The target was an FCP1 homology domain-containing protein from Lysobacter: MRIAFDIDGTLTPLGRGQFRSSSLPLPMRLVFREPLREGAVALMRELQADGHEVWIYTSSLRSKRYLYLWLLCAGIRLGGVVNATAHANALRGRPVGPSKYPPAFGIDLLVDDCAGVEAEGDRHGFRVVTVDPGDRYWASKVKAACRK

The starting binder was a nanobody, numbered sequentially along its chain: EVQLVESGGGVVQPGGSLRLSCAASGFTLSDYYMYWYRQAAGIERELIAYIKLLGHTNYVDSVKGRFTISRDNSENTMYLQMNSLRAEDTGLYYCARDPYPLPGGYSPYEENHHWGQGTLVTVSS

Every structure and binding outcome here was a prediction, with no experimental measurement behind it.

The first mutant carried Y50F+P103T, and its predicted binding worsened sharply. In the starting binder, Y50 of CDR2 rested against target L14 and hydrogen-bonded to target D113, while P103 of CDR3 only grazed target L61 and R62. The mutant could not be placed reliably on the target. Phenylalanine keeps the ring but lacks the hydroxyl, so losing the hydrogen bond was a plausible cause, although replacing the proline may also have disturbed CDR3.

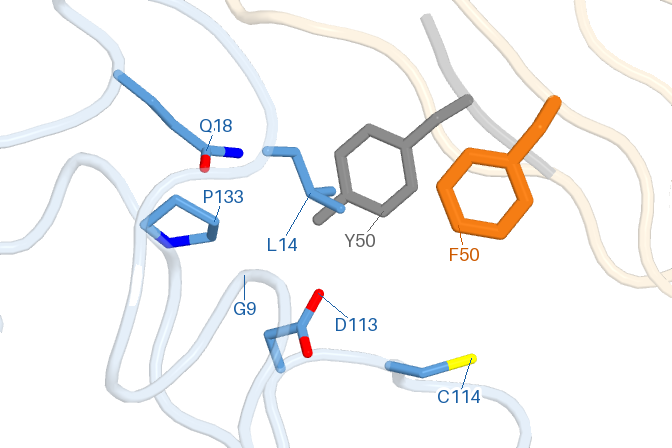
Y50F is shown near target L14, Q18 and D113, with the old side chain gray, the new one orange and target residues blue. Throughout, dashed lines are the polar contacts of just the one model drawn; the text counts only contacts that most of the models share.

The Y109H variant was predicted to bind about as well as the starting binder. Y109 in CDR3 had leaned on target R33, whereas the smaller histidine found no lasting partner. That contact therefore seemed dispensable, and the starting binder remained the parent sequence.

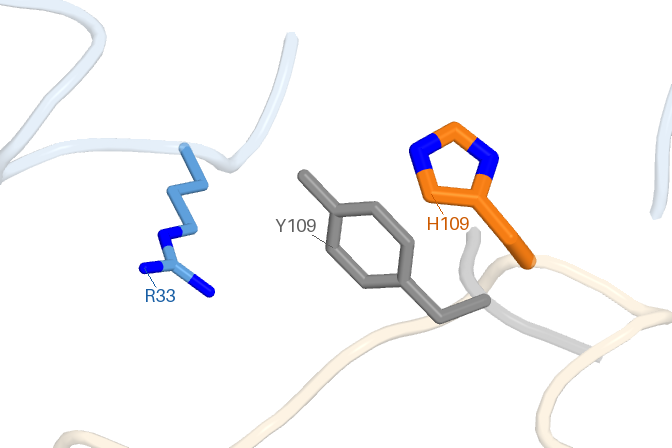
Y109H is shown beside target R33.

With L54P+T57Y in place, the binder was expected to hold the target more loosely. Within CDR2, L54 had sat against target S99 and T57 had brushed target C114. No dependable bound arrangement emerged for the mutant. Proline restricts the backbone and tyrosine adds bulk, so either could have upset the loop.

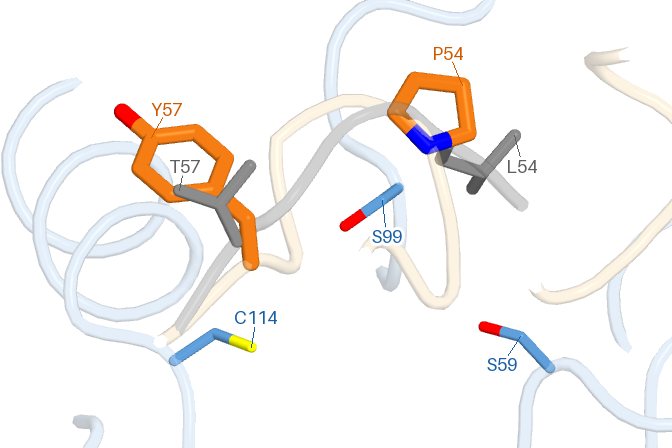
L54P+T57Y is laid onto the parent's pose, near target S59, S99 and C114.

Compared with the parent sequence, the binder carrying Y33D+Y50R+N58G showed a large loss of predicted affinity. Y33 in CDR1 had hydrogen-bonded to target D8 and, like binder Y50, lain against target L14. N58 in CDR2 had bonded to target D132 and the backbone of target D113. The mutant's position was uncertain. It lacked both rings and the amide, and put an acid near target D8, any of which could have hurt.

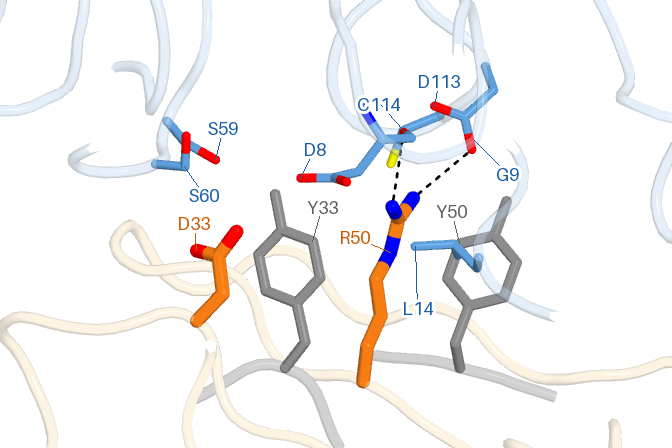
Y33D and Y50R are shown with target residues including D8, L14 and D113.

The computed effect of L53G on binding was strongly negative. L53 in CDR2 had made only glancing contact with target S59, and the mutant had no trustworthy placement, so contacts did not explain the loss. Perhaps the leucine supported the shape of the loop in a way that flexible glycine could not.

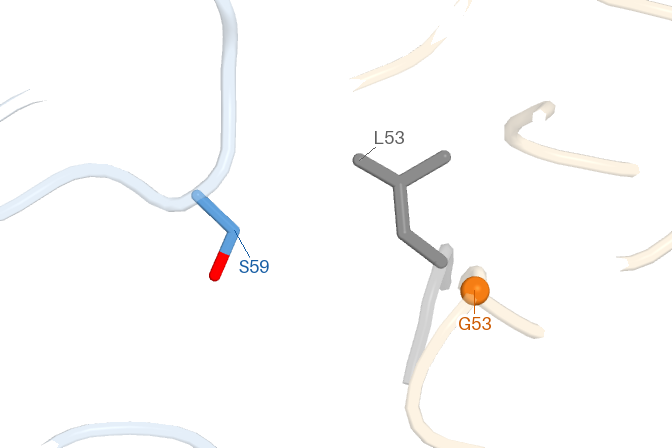
L53G is overlaid on the parent's pose beside target S59.

Predicted binding with L54F improved. The phenylalanine lay against target S99, just as the leucine had. Its broad, rigid ring probably covered that patch more fully, and because it was the only mutation, the gain could be assigned to it. This mutant became the parent sequence.

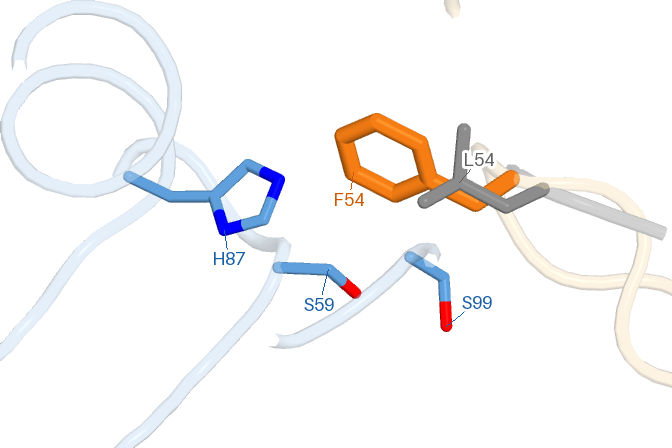
L54F is shown among target S59, H87 and S99.

The L102G+H113F variant bound the target better in the prediction. Neither CDR3 position had held a consistent contact before. Now G102 skimmed target L61 and R62, F113 just reached target L14, and the backbone of binder P103 gained hydrogen bonds to target S63. Glycine may have let the loop settle closer, but its share could not be separated from that of F113. Both mutations were carried forward.

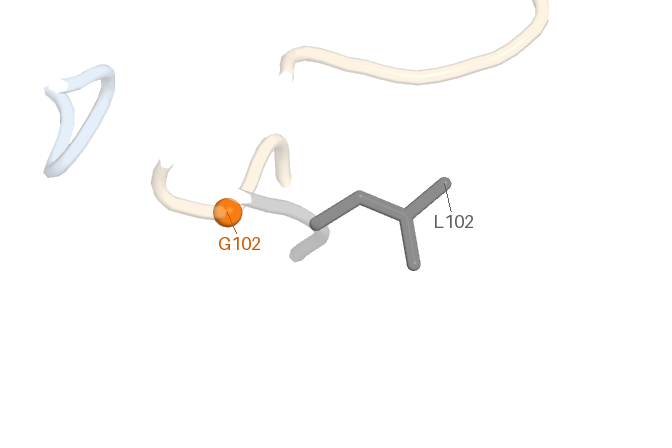
L102G is shown with no target residue close enough to be drawn.

Once F54Q+G102Y was introduced, the binder was predicted to bind much as before. Glutamine kept the contact with target S99, but not the one that F54 by now made with target S59. Y102 had no stable partner, and the bonds from binder P103 to target S63 disappeared. Those bonds apparently were not essential. The parent sequence stayed unchanged.

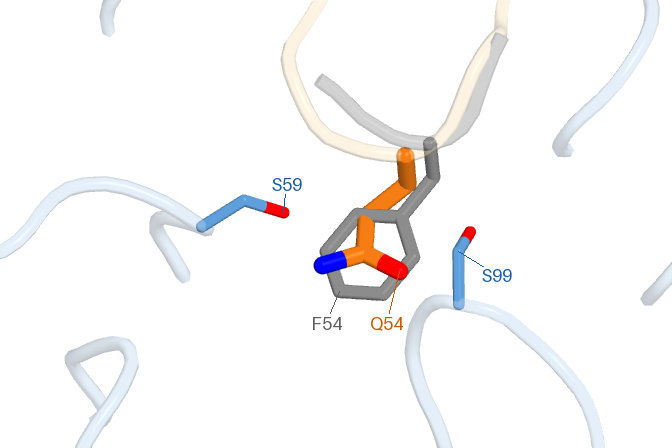
F54Q is shown next to target S59 and S99.

Relative to the parent sequence, the binder carrying Y35F+F113R showed a gain in computed affinity. Position 35 in CDR1 met target L14 with either ring, while R113 replaced a faint touch on L14 with a hydrogen bond to its backbone. The binder's framework L47 also picked up target L14 and G15, although binder Y100 lost target L61 and binder P103 lost target S63. Arginine's long reach and hydrogen-bond donors offered a reasonable explanation, but it was not tested alone. The pair entered the parent sequence.

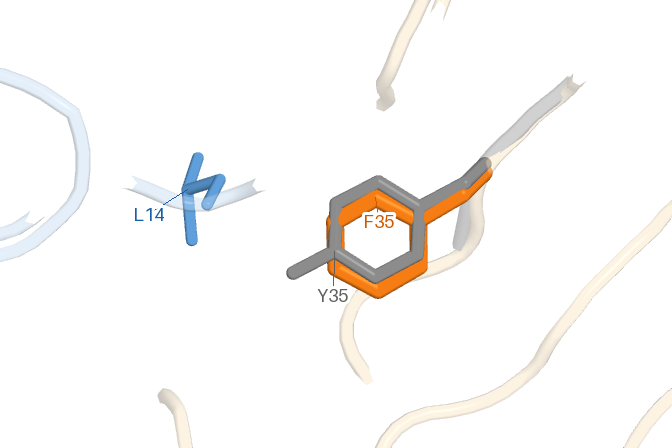
Y35F is shown against target L14.

The predicted effect of G105E on binding was neutral. G105 in CDR3 had lain at the fringe of target E34 and R62, and the glutamate only brushed target R33, E34 and Y66. The added charge formed no salt bridge, which fitted a peripheral position, and the mutation was not kept.

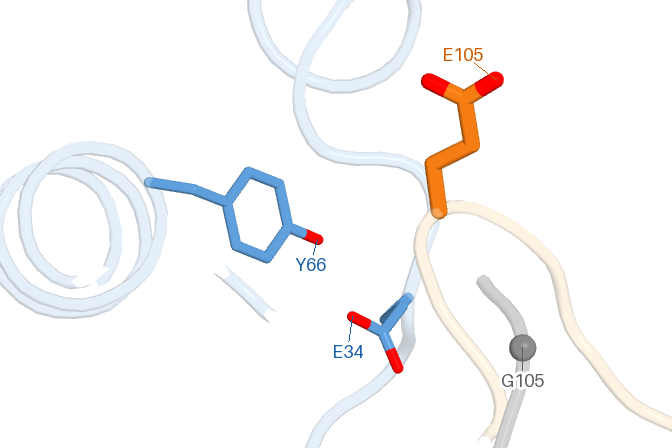
G105E is shown near target E34 and Y66, with the old binder laid onto the new pose.

Modelled binding with F35Y+H56N+Y106N improved. The restored Y35 still met target L14. In CDR2, N56 kept the histidine's hydrogen bond to target S99 and its contacts with target C114 and V117, but gave up target G116 and E120. N106 in CDR3 lost the tyrosine's contact with target E34, and binder N58 lost its bond to target D132. In return, binder F54 reached target A84 and H87, and binder K52 pressed against target D8. A smaller residue at 56 may have let CDR2 seat better, though no mutation was isolated. All three were carried forward.

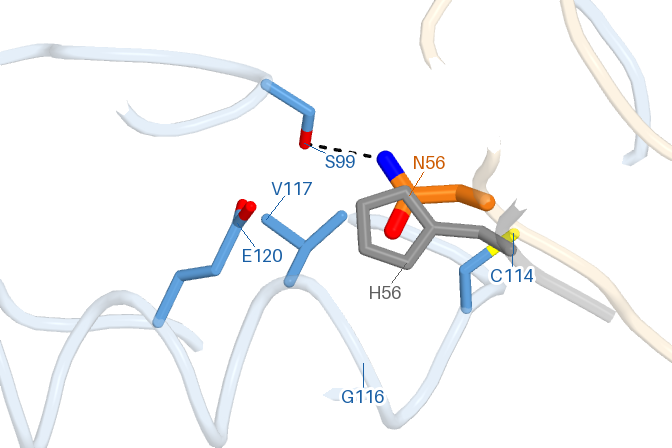
H56N is shown with target S99, C114, G116, V117 and E120.

The N56H+P103G+N106Y variant was expected to bind about as well as the parent sequence. H56 regained target G116 and E120, while binder F54 let go of target A84 and H87, suggesting a trade between the two positions. In CDR3, G103 grazed target S60, Y106 found no regular partner, and G102 made a backbone hydrogen bond to target L61. Gains and losses seemed to cancel, and the mutant was set aside.

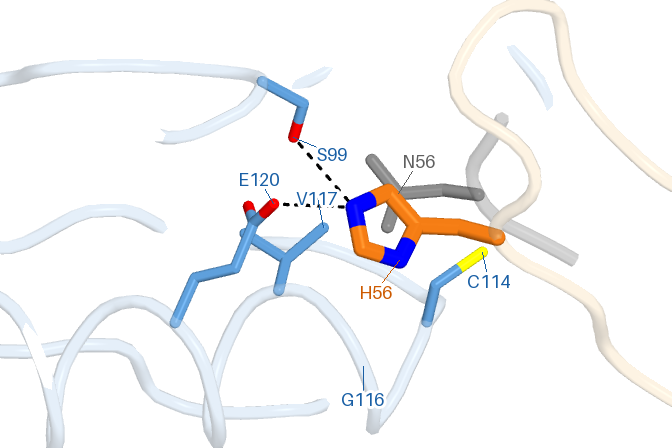
N56H is shown among target S99, C114, G116, V117 and E120.

With F54I+E110D in place, the binder was predicted to hold the target far more loosely. Isoleucine retained target S59 and S99 but missed A84 and H87. E110 in CDR3 had lain along target G15 and R16, forming both a salt bridge to R16 and a hydrogen bond to its backbone. Aspartate, one carbon shorter, hardly reached that arginine, and a new contact between binder Y109 and target P13 did not compensate. Since an earlier mutant had tolerated losing the ring at 54, the shortened acid was a likely contributor.

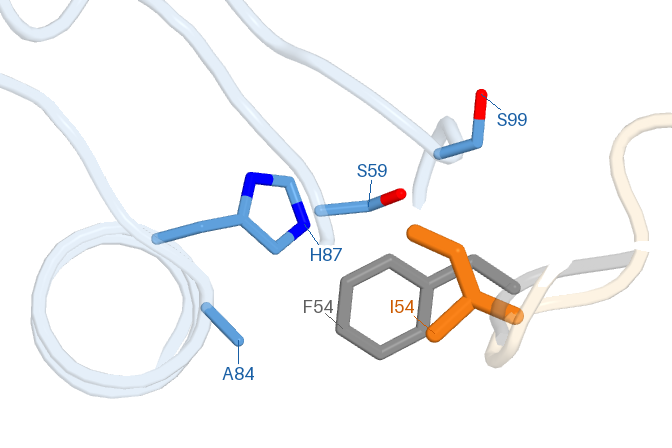
F54I is shown with target S59, A84, H87 and S99.

Against the parent sequence, the binder carrying Y33N+L53D showed a steep loss of modelled affinity. Y33 had hydrogen-bonded to target D8 and S59 and nestled against target D8, L14 and S60, whereas asparagine scarcely reached D8 and L14. D53 gained a hydrogen bond to target S59, but binder F54 lost target A84 and binder N58 lost a bond to target D113. Both the missing ring and a disturbed CDR2 could have contributed.

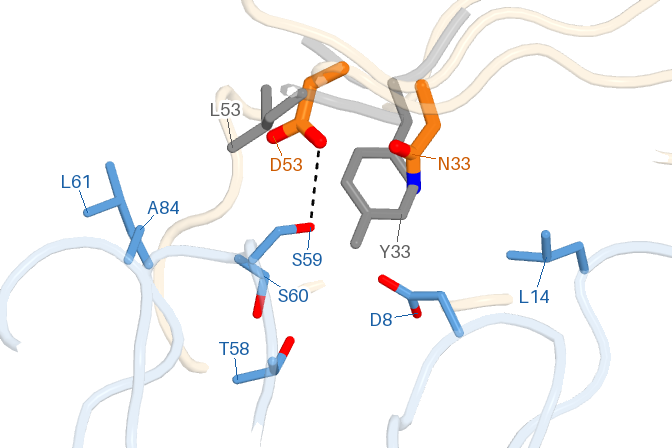
Y33N+L53D is shown with target residues including D8, L14, S59 and S60.

The effect of Y33R+P101K on predicted binding was severely negative. P101 in CDR3 had touched target L61 only lightly, while Y33 had been closely engaged around target D8 and L14. No reliable complex was obtained. A positive charge near D8 apparently could not stand in for the tyrosine, although losing the proline's rigidity might also have mattered.

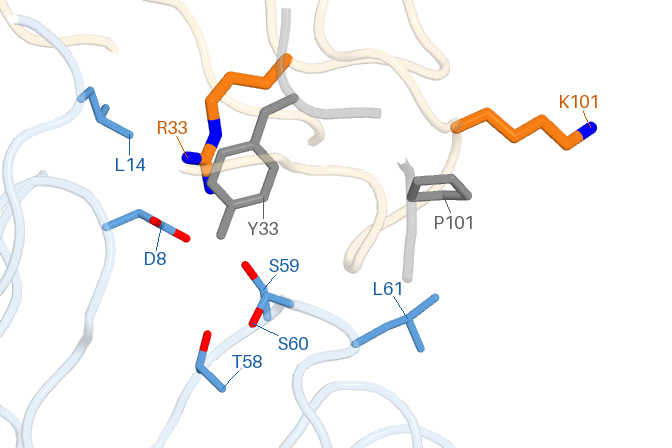
Y33R+P101K is shown near target D8, L14, S59 and L61.

Computed binding with E111Y held steady. This CDR3 glutamate had formed a salt bridge with target R16 in the starting binder, but had no persistent contact in the parent sequence, and neither did the tyrosine. The binder's framework E44 gained a salt bridge to R16 without evident benefit, and the mutation was not retained.

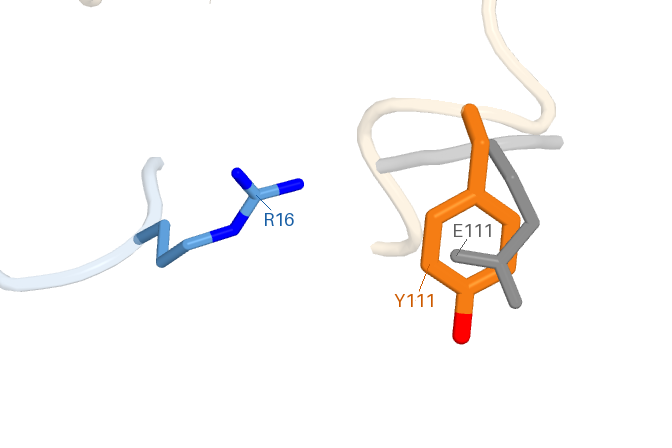
E111Y is shown with target R16.

The Y35N+K52D variant was predicted to bind far worse. K52 in CDR2 had formed salt bridges with target D6 and D113 and a hydrogen bond to the backbone of target D8, while Y35 had rested on target L14. The mutant found no convincing position on the target. An aspartate would probably be repelled by that acidic cluster, and losing the ring at 35 may have added to the damage.

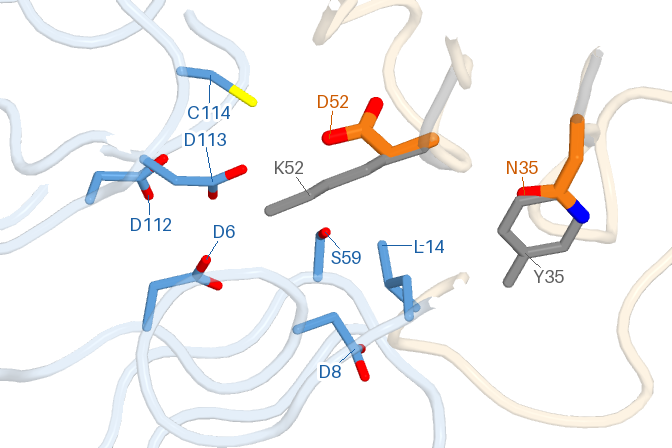
Y35N+K52D is laid onto the parent's pose, near target D6, D8, L14 and D113.

Once T57Y+S107D was introduced, the binder was expected to bind more loosely. Y57 only skimmed target C114, as threonine had, and D107 in CDR3 made a marginal new contact with target R33. Binder N56 moved its hydrogen bond from target S99 to S59, and binder N58 lost a bond to target D113. Both mutants containing T57Y fared worse, hinting that bulk there shifted its CDR2 neighbours, but it was never tested alone.

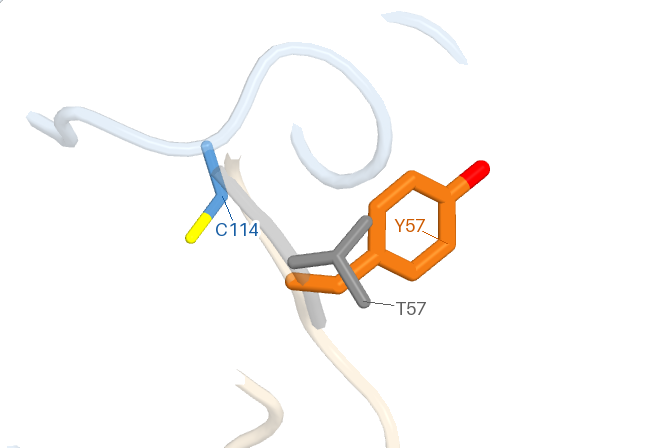
T57Y is shown beside target C114.

The best design overall thus carried L54F+H56N+L102G+Y106N+H113R. It had a confidently modelled interface and was predicted to bind far better than the starting binder.

Its sequence was: EVQLVESGGGVVQPGGSLRLSCAASGFTLSDYYMYWYRQAAGIERELIAYIKLFGNTNYVDSVKGRFTISRDNSENTMYLQMNSLRAEDTGLYYCARDPYPGPGGNSPYEENRHWGQGTLVTVSS

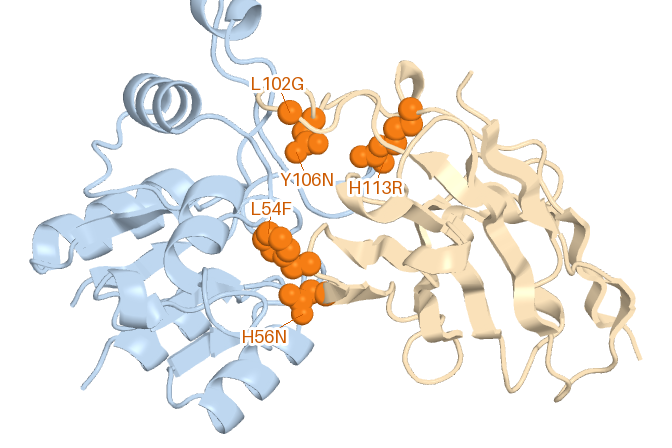
The whole final complex is shown with the target pale blue, the binder pale orange and the side chains that differ from the start as orange spheres.

The predictions favored a binder that met the target's acidic cluster with a positive charge and hydrogen-bond donors. Binder K52 bridged target D6 and D113, Y33 bonded to target D8, and Y50 and N58 bonded to target D113. Beside them, the binder's aromatic rings at 33, 35 and 50 joined L47 around target L14, with either tyrosine or phenylalanine acceptable at 35. Framework K64 added a salt bridge to target D132.

In CDR2, the predictions preferred leucine at 53 and phenylalanine at 54, the latter facing target S59, A84, H87 and S99. They accepted asparagine or histidine at 56 as a hydrogen-bond partner for target S99. In CDR3, the favored design had a glutamate at 110 long enough to engage target R16 and an arginine at 113 reaching the backbone of target L14, while binder positions 105, 109 and 111 tolerated the substitutions tried.

The clearest thing to avoid was glycine at binder position 53. On the less direct evidence of combined mutations, the predictions also disfavored replacing the tyrosines at 33 or 50, reversing the charge at 52, putting proline at 54, adding bulk at 57 and shortening the acid at 110.